The surface that the nanobody covers on its target, a tetratricopeptide repeat protein from Acetobacteraceae, is largely helical. Exposed isoleucine and leucine side chains lie beside acidic residues, bordered by a short interhelical turn and the N-terminal loop. All structures and binding changes described here are computational predictions rather than experimental observations.

Target sequence: MNYQLSPYHRHFLFPTWIRRIRARKIIRLANQARDARQWSLATENFHEALKQVPHRYDLWVQYGHALKESGLIIDAELSYRIALHGNPECADTYLQLGHVLKLQNRLAEAKAAYQEASRLDPNLSKNI

Starting nanobody: QVQLQESGGGLVQAGGSLRLSCAASGSTSIIRVTDWDRQAPGKQRELVATISRLGIYLYADSVKGRFTISRDNAKNTVYLQMNSLKPEDTAVYYCNARPQLGGLRTKNYWGQGTQVTVSS

Co-folded model of the target and the binder:
Amino acid sequence: MNYQLSPYHRHFLFPTWIRRIRARKIIRLANQARDARQWSLATENFHEALKQVPHRYDLWVQYGHALKESGLIIDAELSYRIALHGNPECADTYLQLGHVLKLQNRLAEAKAAYQEASRLDPNLSKNI
Amino acid sequence: QVQLQESGGGLVQAGGSLRLSCAASGSTSIIRVTDWDRQAPGKQRELVATISRLGIYLYADSVKGRFTISRDNAKNTVYLQMNSLKPEDTAVYYCNARPQLGGLRTKNYWGQGTQVTVSS
Repeated sequence: MNYQLSPYHRHFLFPTWIRRIRARKIIRLANQARDARQWSLATENFHEALKQVPHRYDLWVQYGHALKESGLIIDAELSYRIALHGNPECADTYLQLGHVLKLQNRLAEAKAAYQEASRLDPNLSKNI
Repeated sequence: QVQLQESGGGLVQAGGSLRLSCAASGSTSIIRVTDWDRQAPGKQRELVATISRLGIYLYADSVKGRFTISRDNAKNTVYLQMNSLKPEDTAVYYCNARPQLGGLRTKNYWGQGTQVTVSS
């Protein structure tokens, strides 16, 4: 399945360069919350940041991590899929997708995601 | 404990528009993600669009730029606005609610489907 990108960009009020400026502080707050393991706060700040800069696929990965740690497993799956749409050769993100699919008891899909992670980085197989 | 009712299907000429609705009732607070799927005769069911409770949404490539998924939280209703319809969009459209309770996924809930027919 192929996903279309940028769920937040449809009705932007400001140009991209303004949105990047607005996002910088929010991203710093999100990273600080993540590093302090304040997962609810991290998810809130990553979500607000991604409203401004939805093409930051690295942030979709971080948002996925925070969502997973907050127990929002299905939401984390969606965040990782958006990240993979933009960066389809990221082995670690496939590994994380596999984990959240496994937590949903979707074992065949989890296996496929883990196989793709190992194809992209064979060293990851020792961590599966 | 979740019931879904689709509406808004029908017959439309190519290039036309339809808006599908998926109204949820029952224990709706457990719903995290709602999907629109479709199944054309003789084909496998395919995902069309997805929206999460948090406002994250995704589209299949085949509908990119033509379909818009949205959510009205007050009405517990998810919409699929379908513009620039093509004959290949002809299918039964189903909504599917994916719940999560306490970090664990429970079973999906499906609507009965609504027929969309696009004439050339």

Numbering is sequential along each chain and follows no antibody scheme; residues belong to the binder unless assigned to the target. Each trial mutates the running best, initially the starting nanobody, and its mutations are carried forward only where stated.

In trial 1, the predicted effect of R32->Y in CDR1 on binding is strongly detrimental. Arginine forms a salt bridge with target D75, whereas the neutral tyrosine finds no lasting partner. The binder shifts, bringing L58 against target L78 but breaking the hydrogen bonds from Q100 to the backbone of target G71 and I73. The charge pair may therefore help position neighboring loops.

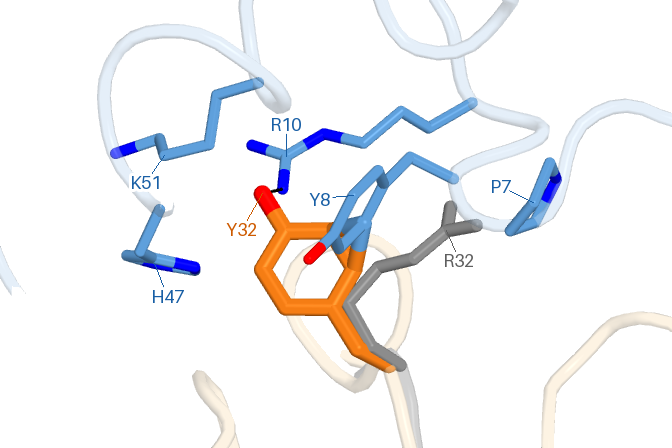
R32->Y near target P7, Y8 and H47, with the old binder superposed on the new pose, the old side chain gray, the new one orange and target residues blue. In every panel, a dashed line is a polar contact in that particular model; a bond that most other predictions lack is treated as absent in the text.

For the V33->N variant of trial 2, predicted affinity falls relative to the running best. This CDR1 valine rests against target I74 and L78; asparagine keeps only I74. Although S52 gains a hydrogen bond to target D75 and L58 meets target L78, a polar amide seems poorly suited to this hydrophobic patch.

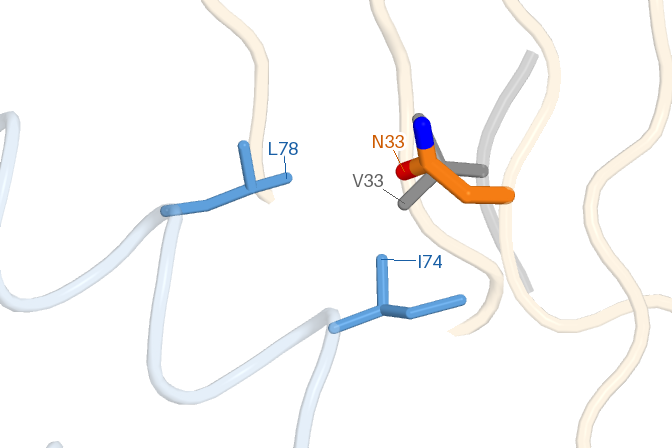
V33->N beside target I74 and L78.

In trial 3, Q100->M in CDR3 weakens predicted binding. Glutamine hydrogen-bonds to the backbone of target G71, I73 and I74 and lies against target L72 and I73. Methionine, similar in length but lacking the amide, holds no stable contact. The pose moves, and a new hydrogen bond between S52 and target D75 apparently cannot compensate.

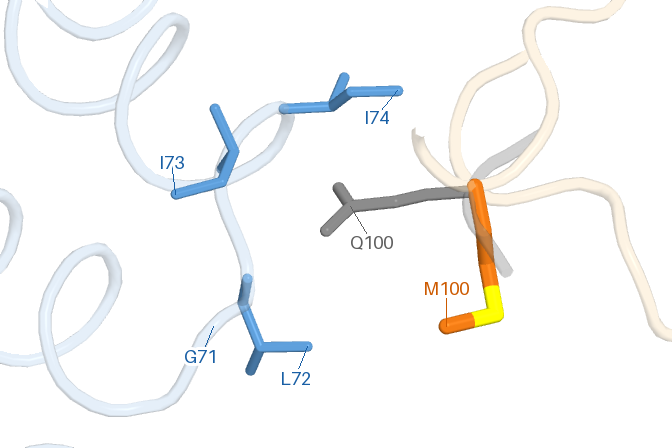
Q100->M with target G71, L72, I73 and I74.

In trial 4, V33->F/L58->V/R98->I leaves the nanobody a much weaker predicted binder. Beforehand, V33 contacts target I74 and L78, L58 in CDR2 grazes target L78 and I82, and R98 in CDR3 forms a salt bridge with target E77. The variant cannot be placed reliably, so its contacts are unknown. Crowding at 33 and loss of the charge are both plausible causes.

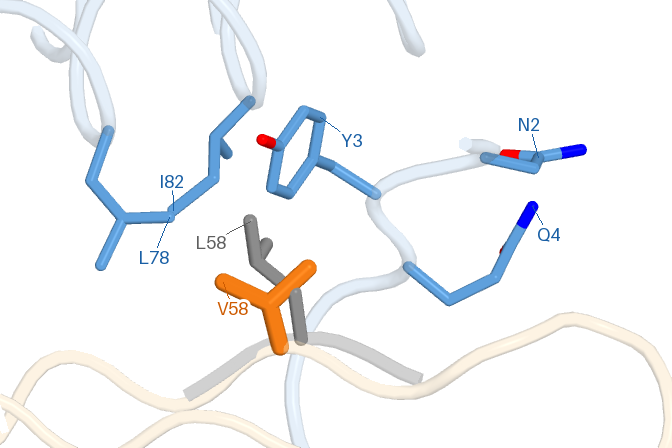
L58->V with target N2, Y3, Q4, L78 and I82.

In trial 5, the computed affinity of R32->K/G103->S comes out far behind the running best. G103 in CDR3 has no persistent contact to lose, and the variant has no well-defined binding mode. Lysine keeps the charge but may lack the reach and geometry with which arginine engages target D75; alternatively, serine may restrict a loop that needs glycine.

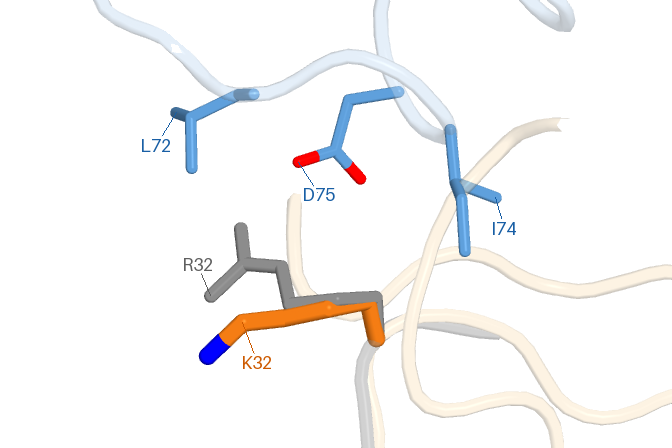
R32->K, superposed on the earlier pose, with target L72, I74 and D75.

In trial 6, the modelled effect of I30->S/Y57->T/G102->A on binding is favorable. In CDR2, Y57 rests on target P7, whereas the smaller threonine contacts target Q4, hydrogen-bonds to target S6 and pairs backbone to backbone with target L5. Positions 30 and 102 make no steady contact before or after. The pose shifts, adding contacts from L58, K64 and L104 to target L78, Y8 and I73, respectively. No single mutation can be credited, and all three are carried forward.

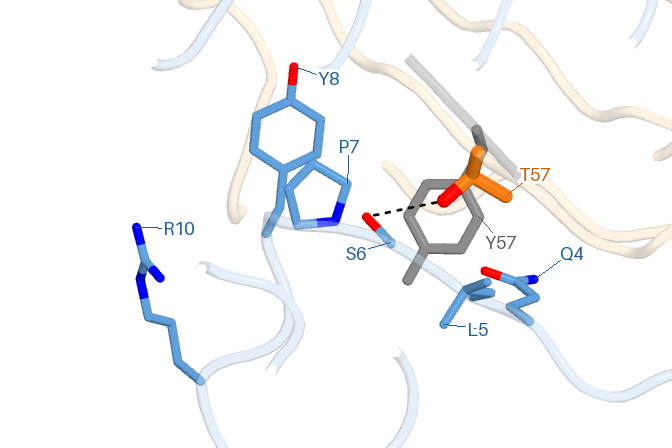
Y57->T alongside target Q4, L5, S6 and P7.

For the V33->E variant of trial 7, predicted affinity falls sharply. Valine sits against target I74, and with glutamate no dependable pose emerges. As with asparagine, polarity seems unwelcome here, and burying a negative charge near an acidic surface probably adds to the cost.

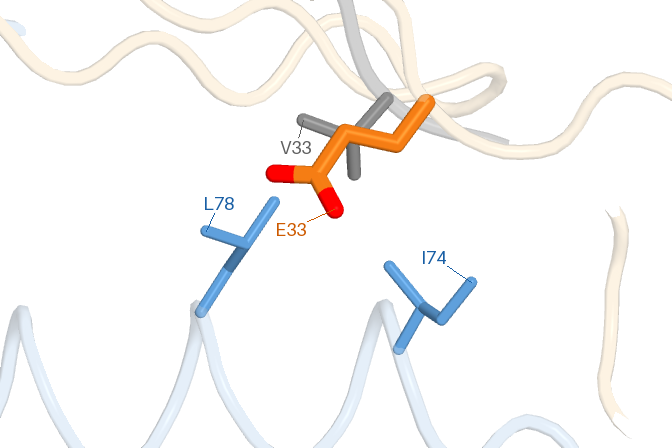
V33->E beside target I74 and L78.

In trial 8, I56->P in CDR2 strengthens predicted binding. Isoleucine contacts target W60, Y63 and L78; after a shift in pose, proline lies against target Y8 and W60. R32 gains packing against target D75, while K64 leaves target Y8. Proline often sits well on aromatic rings and may also stiffen the loop. The mutation joins the running best.

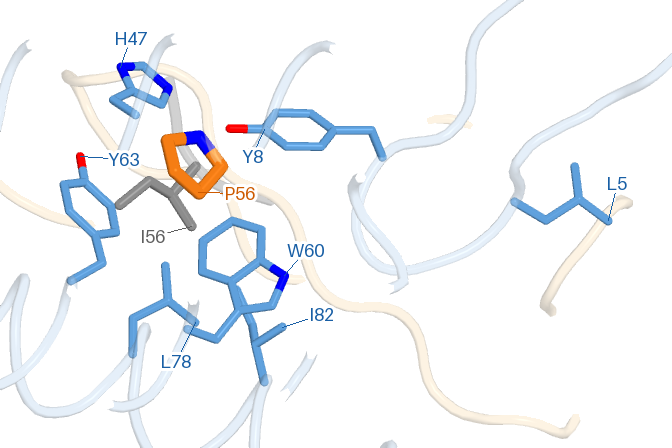
I56->P among target Y8, W60, Y63 and L78.

In trial 9, the modelled affinity of T50->F/L54->N/L58->Y comes out far behind. In the running best, these CDR2 residues cover helical surface: T50 meets target L78, L54 meets target D75 and H47, and L58 spans target L78, R81, I82 and H85. The variant's placement is uncertain, but two added aromatic rings could overcrowd target L78.

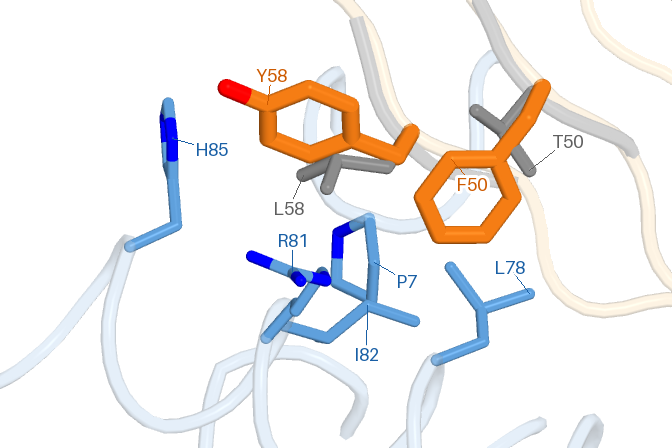
T50->F/L58->Y, superposed on the earlier pose, with target L78, R81, I82 and H85.

In trial 10, T57->R/R98->V is expected to make the nanobody a far weaker binder. T57 by now hydrogen-bonds to the backbone of target P7, and R98 pairs with target E77 despite the nearby positive charge of target R106. No reliable complex results. Valine would relieve that repulsion but forfeit the salt bridge, and arginine may fit poorly at 57.

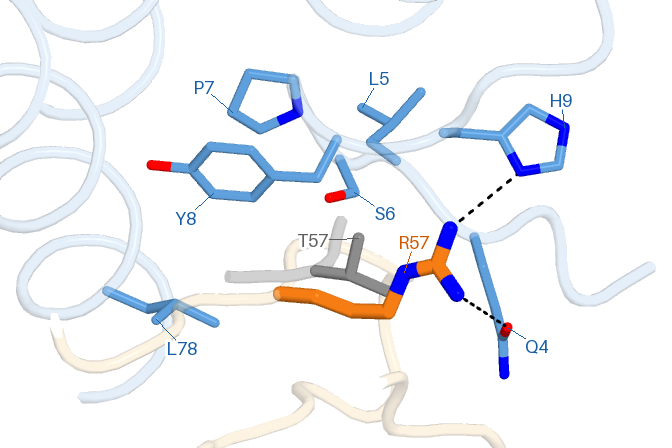
T57->R with target Q4 through H9 and L78.

In trial 11, the predicted effect of R32->W/T106->V on binding is severely detrimental. R32 lies along target I74 and pairs with target D75, while T106 in CDR3 contacts target I73, I74 and Q104. The variant's contacts cannot be assigned. Tryptophan cannot supply the salt bridge, consistent with trial 1, though loss of the threonine hydroxyl may contribute.

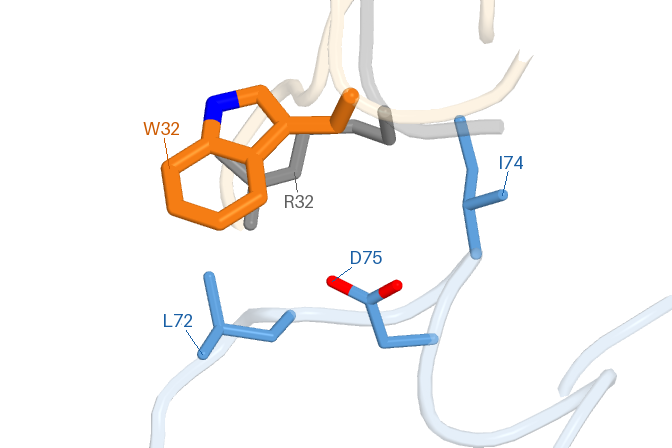
R32->W near target L72, I74 and D75.

For the P56->K variant of trial 12, computed affinity drops steeply. Proline fits against target Y8 and W60, whereas the lysine variant has no trustworthy pose. A flexible, charged chain presumably suits this aromatic site less well than nonpolar proline or isoleucine.

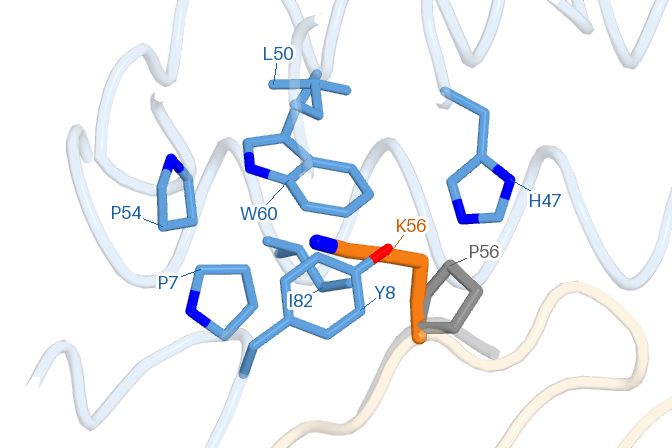
P56->K, superposed on the earlier pose, with target Y8, H47 and W60.

In trial 13, L54->G/Q100->S greatly weakens predicted binding. Glycine removes the side chain that rests on target D75, and serine is probably too short to reproduce glutamine's hydrogen bonds to the backbone of target G71, I73 and I74. The binding geometry is unresolved, and either mutation could be responsible.

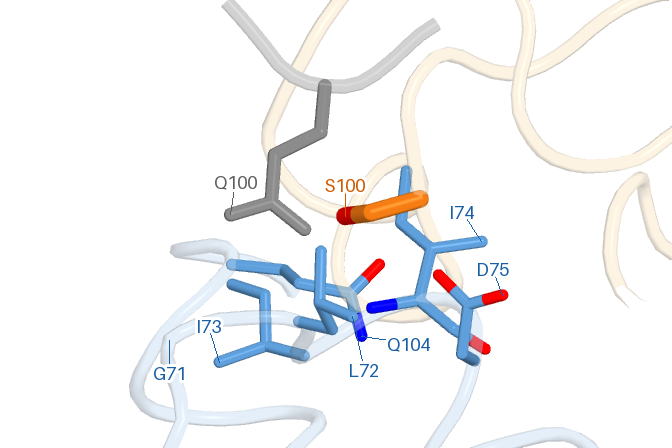
Q100->S, superposed on the earlier pose, with target G71 through D75.

In trial 14, the reversion T57->Y leaves the nanobody about equally good as a predicted binder. Tyrosine trades the hydrogen bond to the backbone of target P7 for one to that of target S6 and lies along target Q4, L5 and S6, while T106 loses target Q104. This target loop seems to accommodate either residue, which cautions against crediting threonine alone in trial 6. T57 stays.

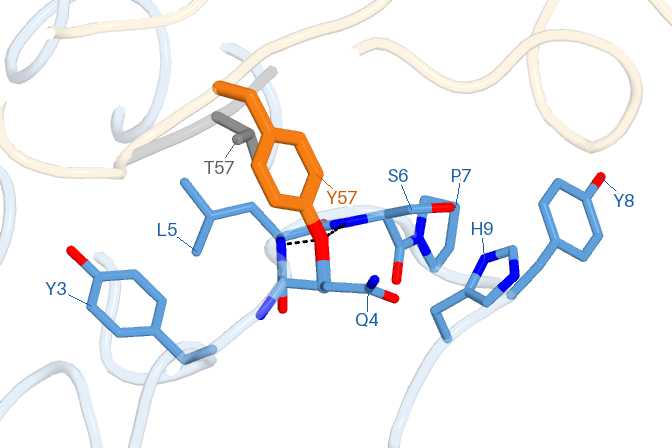
T57->Y alongside target Y3 through H9.

In trial 15, the predicted affinity of P56->I/T57->Y/K107->E comes out far behind the running best. I56 contacts target W60 and Y63 rather than Y8 and W60, and Y57 only brushes the target. L47 and L58 gain target Y3, but L58 loses target R81 and H85, and R32 loses its packing against target D75. Undoing the proline likely contributes, given trial 8. Position 107 in CDR3 has no stable contact with either charge, so its role is unclear.

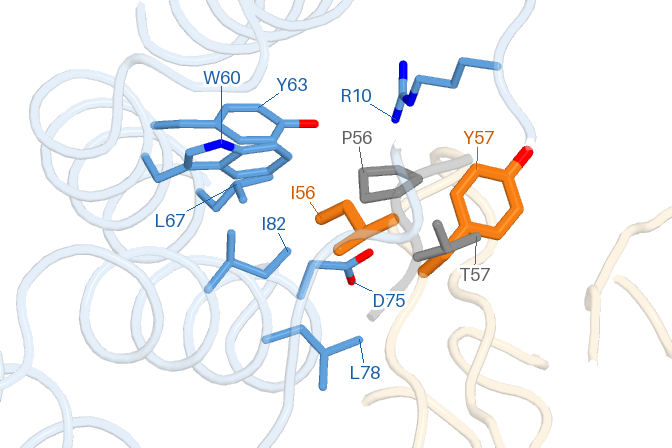
P56->I/T57->Y with target R10, W60, Y63 and I82.

In trial 16, the computed effect of P99->A/L101->Y in CDR3 on binding is favorable. Position 99 only grazes target I74 before and after, position 101 has no lasting partner, and Q100 loses its hydrogen bond to the backbone of target I74. The contacts do not explain the gain. Both mutations are carried forward.

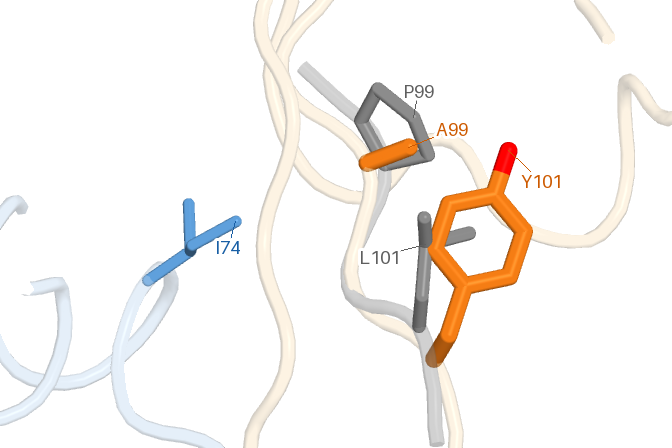
P99->A/L101->Y with target I74.

For the R32->Y/S52->V/L54->H variant of trial 17, predicted affinity falls far below that of the running best. All three original residues adjoin target D75: R32 through its salt bridge, L54 through packing and S52 only marginally. The variant cannot be positioned with confidence. R32->Y is already damaging alone in trial 1, although the CDR2 mutations may add to the loss.

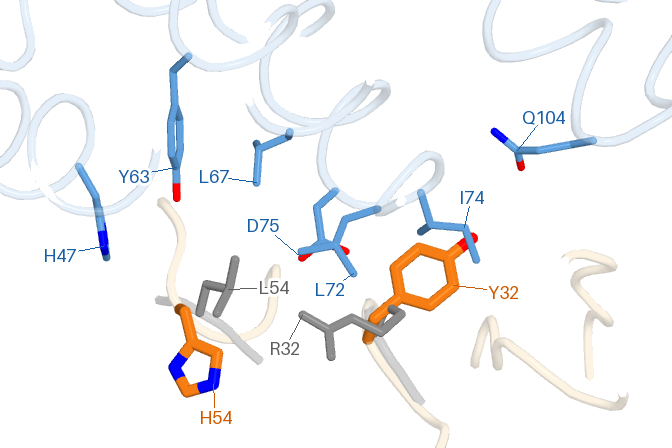
R32->Y/L54->H, superposed on the earlier pose, with target H47, I74 and D75.

In trial 18, R32->G/G55->A/A99->T severely weakens modelled binding. G55 and A99 make only glancing contact with target P7 and I74, respectively, and the variant yields no credible pose. Removing the partner of target D75 is a likely cause, though altered loop conformations cannot be excluded.

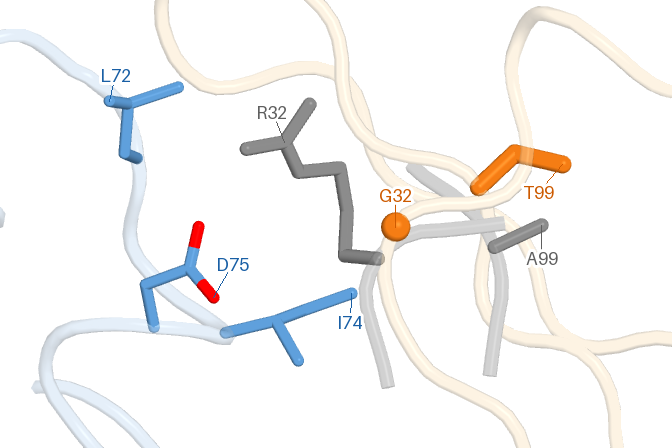
R32->G/A99->T with target L72, I74 and D75.

The best design overall is that of trial 16, which carries I30->S/I56->P/Y57->T/P99->A/L101->Y/G102->A. It is predicted to bind far better than the starting nanobody, through a confidently modelled interface.

Final sequence: QVQLQESGGGLVQAGGSLRLSCAASGSTSSIRVTDWDRQAPGKQRELVATISRLGPTLYADSVKGRFTISRDNAKNTVYLQMNSLKPEDTAVYYCNARAQYAGLRTKNYWGQGTQVTVSS

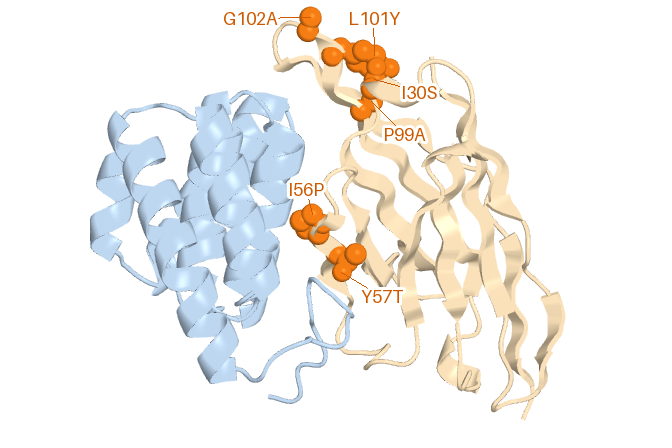
The final complex, with the target pale blue, the binder pale orange and side chains that differ from the start as orange spheres.

Against this target, the predictions favor arginine at 32 to pair with target D75, a small hydrophobic residue at 33 against target I74, proline at 56 against target W60, and a glutamine amide at 100 for the backbone of target G71 and I73. Single mutations support each of these. Combined mutations give less direct support for keeping T50 and L58 around target L78, L54 beside target D75, R98 opposite target E77, and T106 against target I73 and I74. Position 57 accepts threonine or tyrosine, and loop positions with little direct contact can still offer gains. The predictions disfavor replacing R32 or Q100, placing a polar or acidic residue at 33 or lysine at 56 and, more tentatively, crowding target L78 with aromatic rings.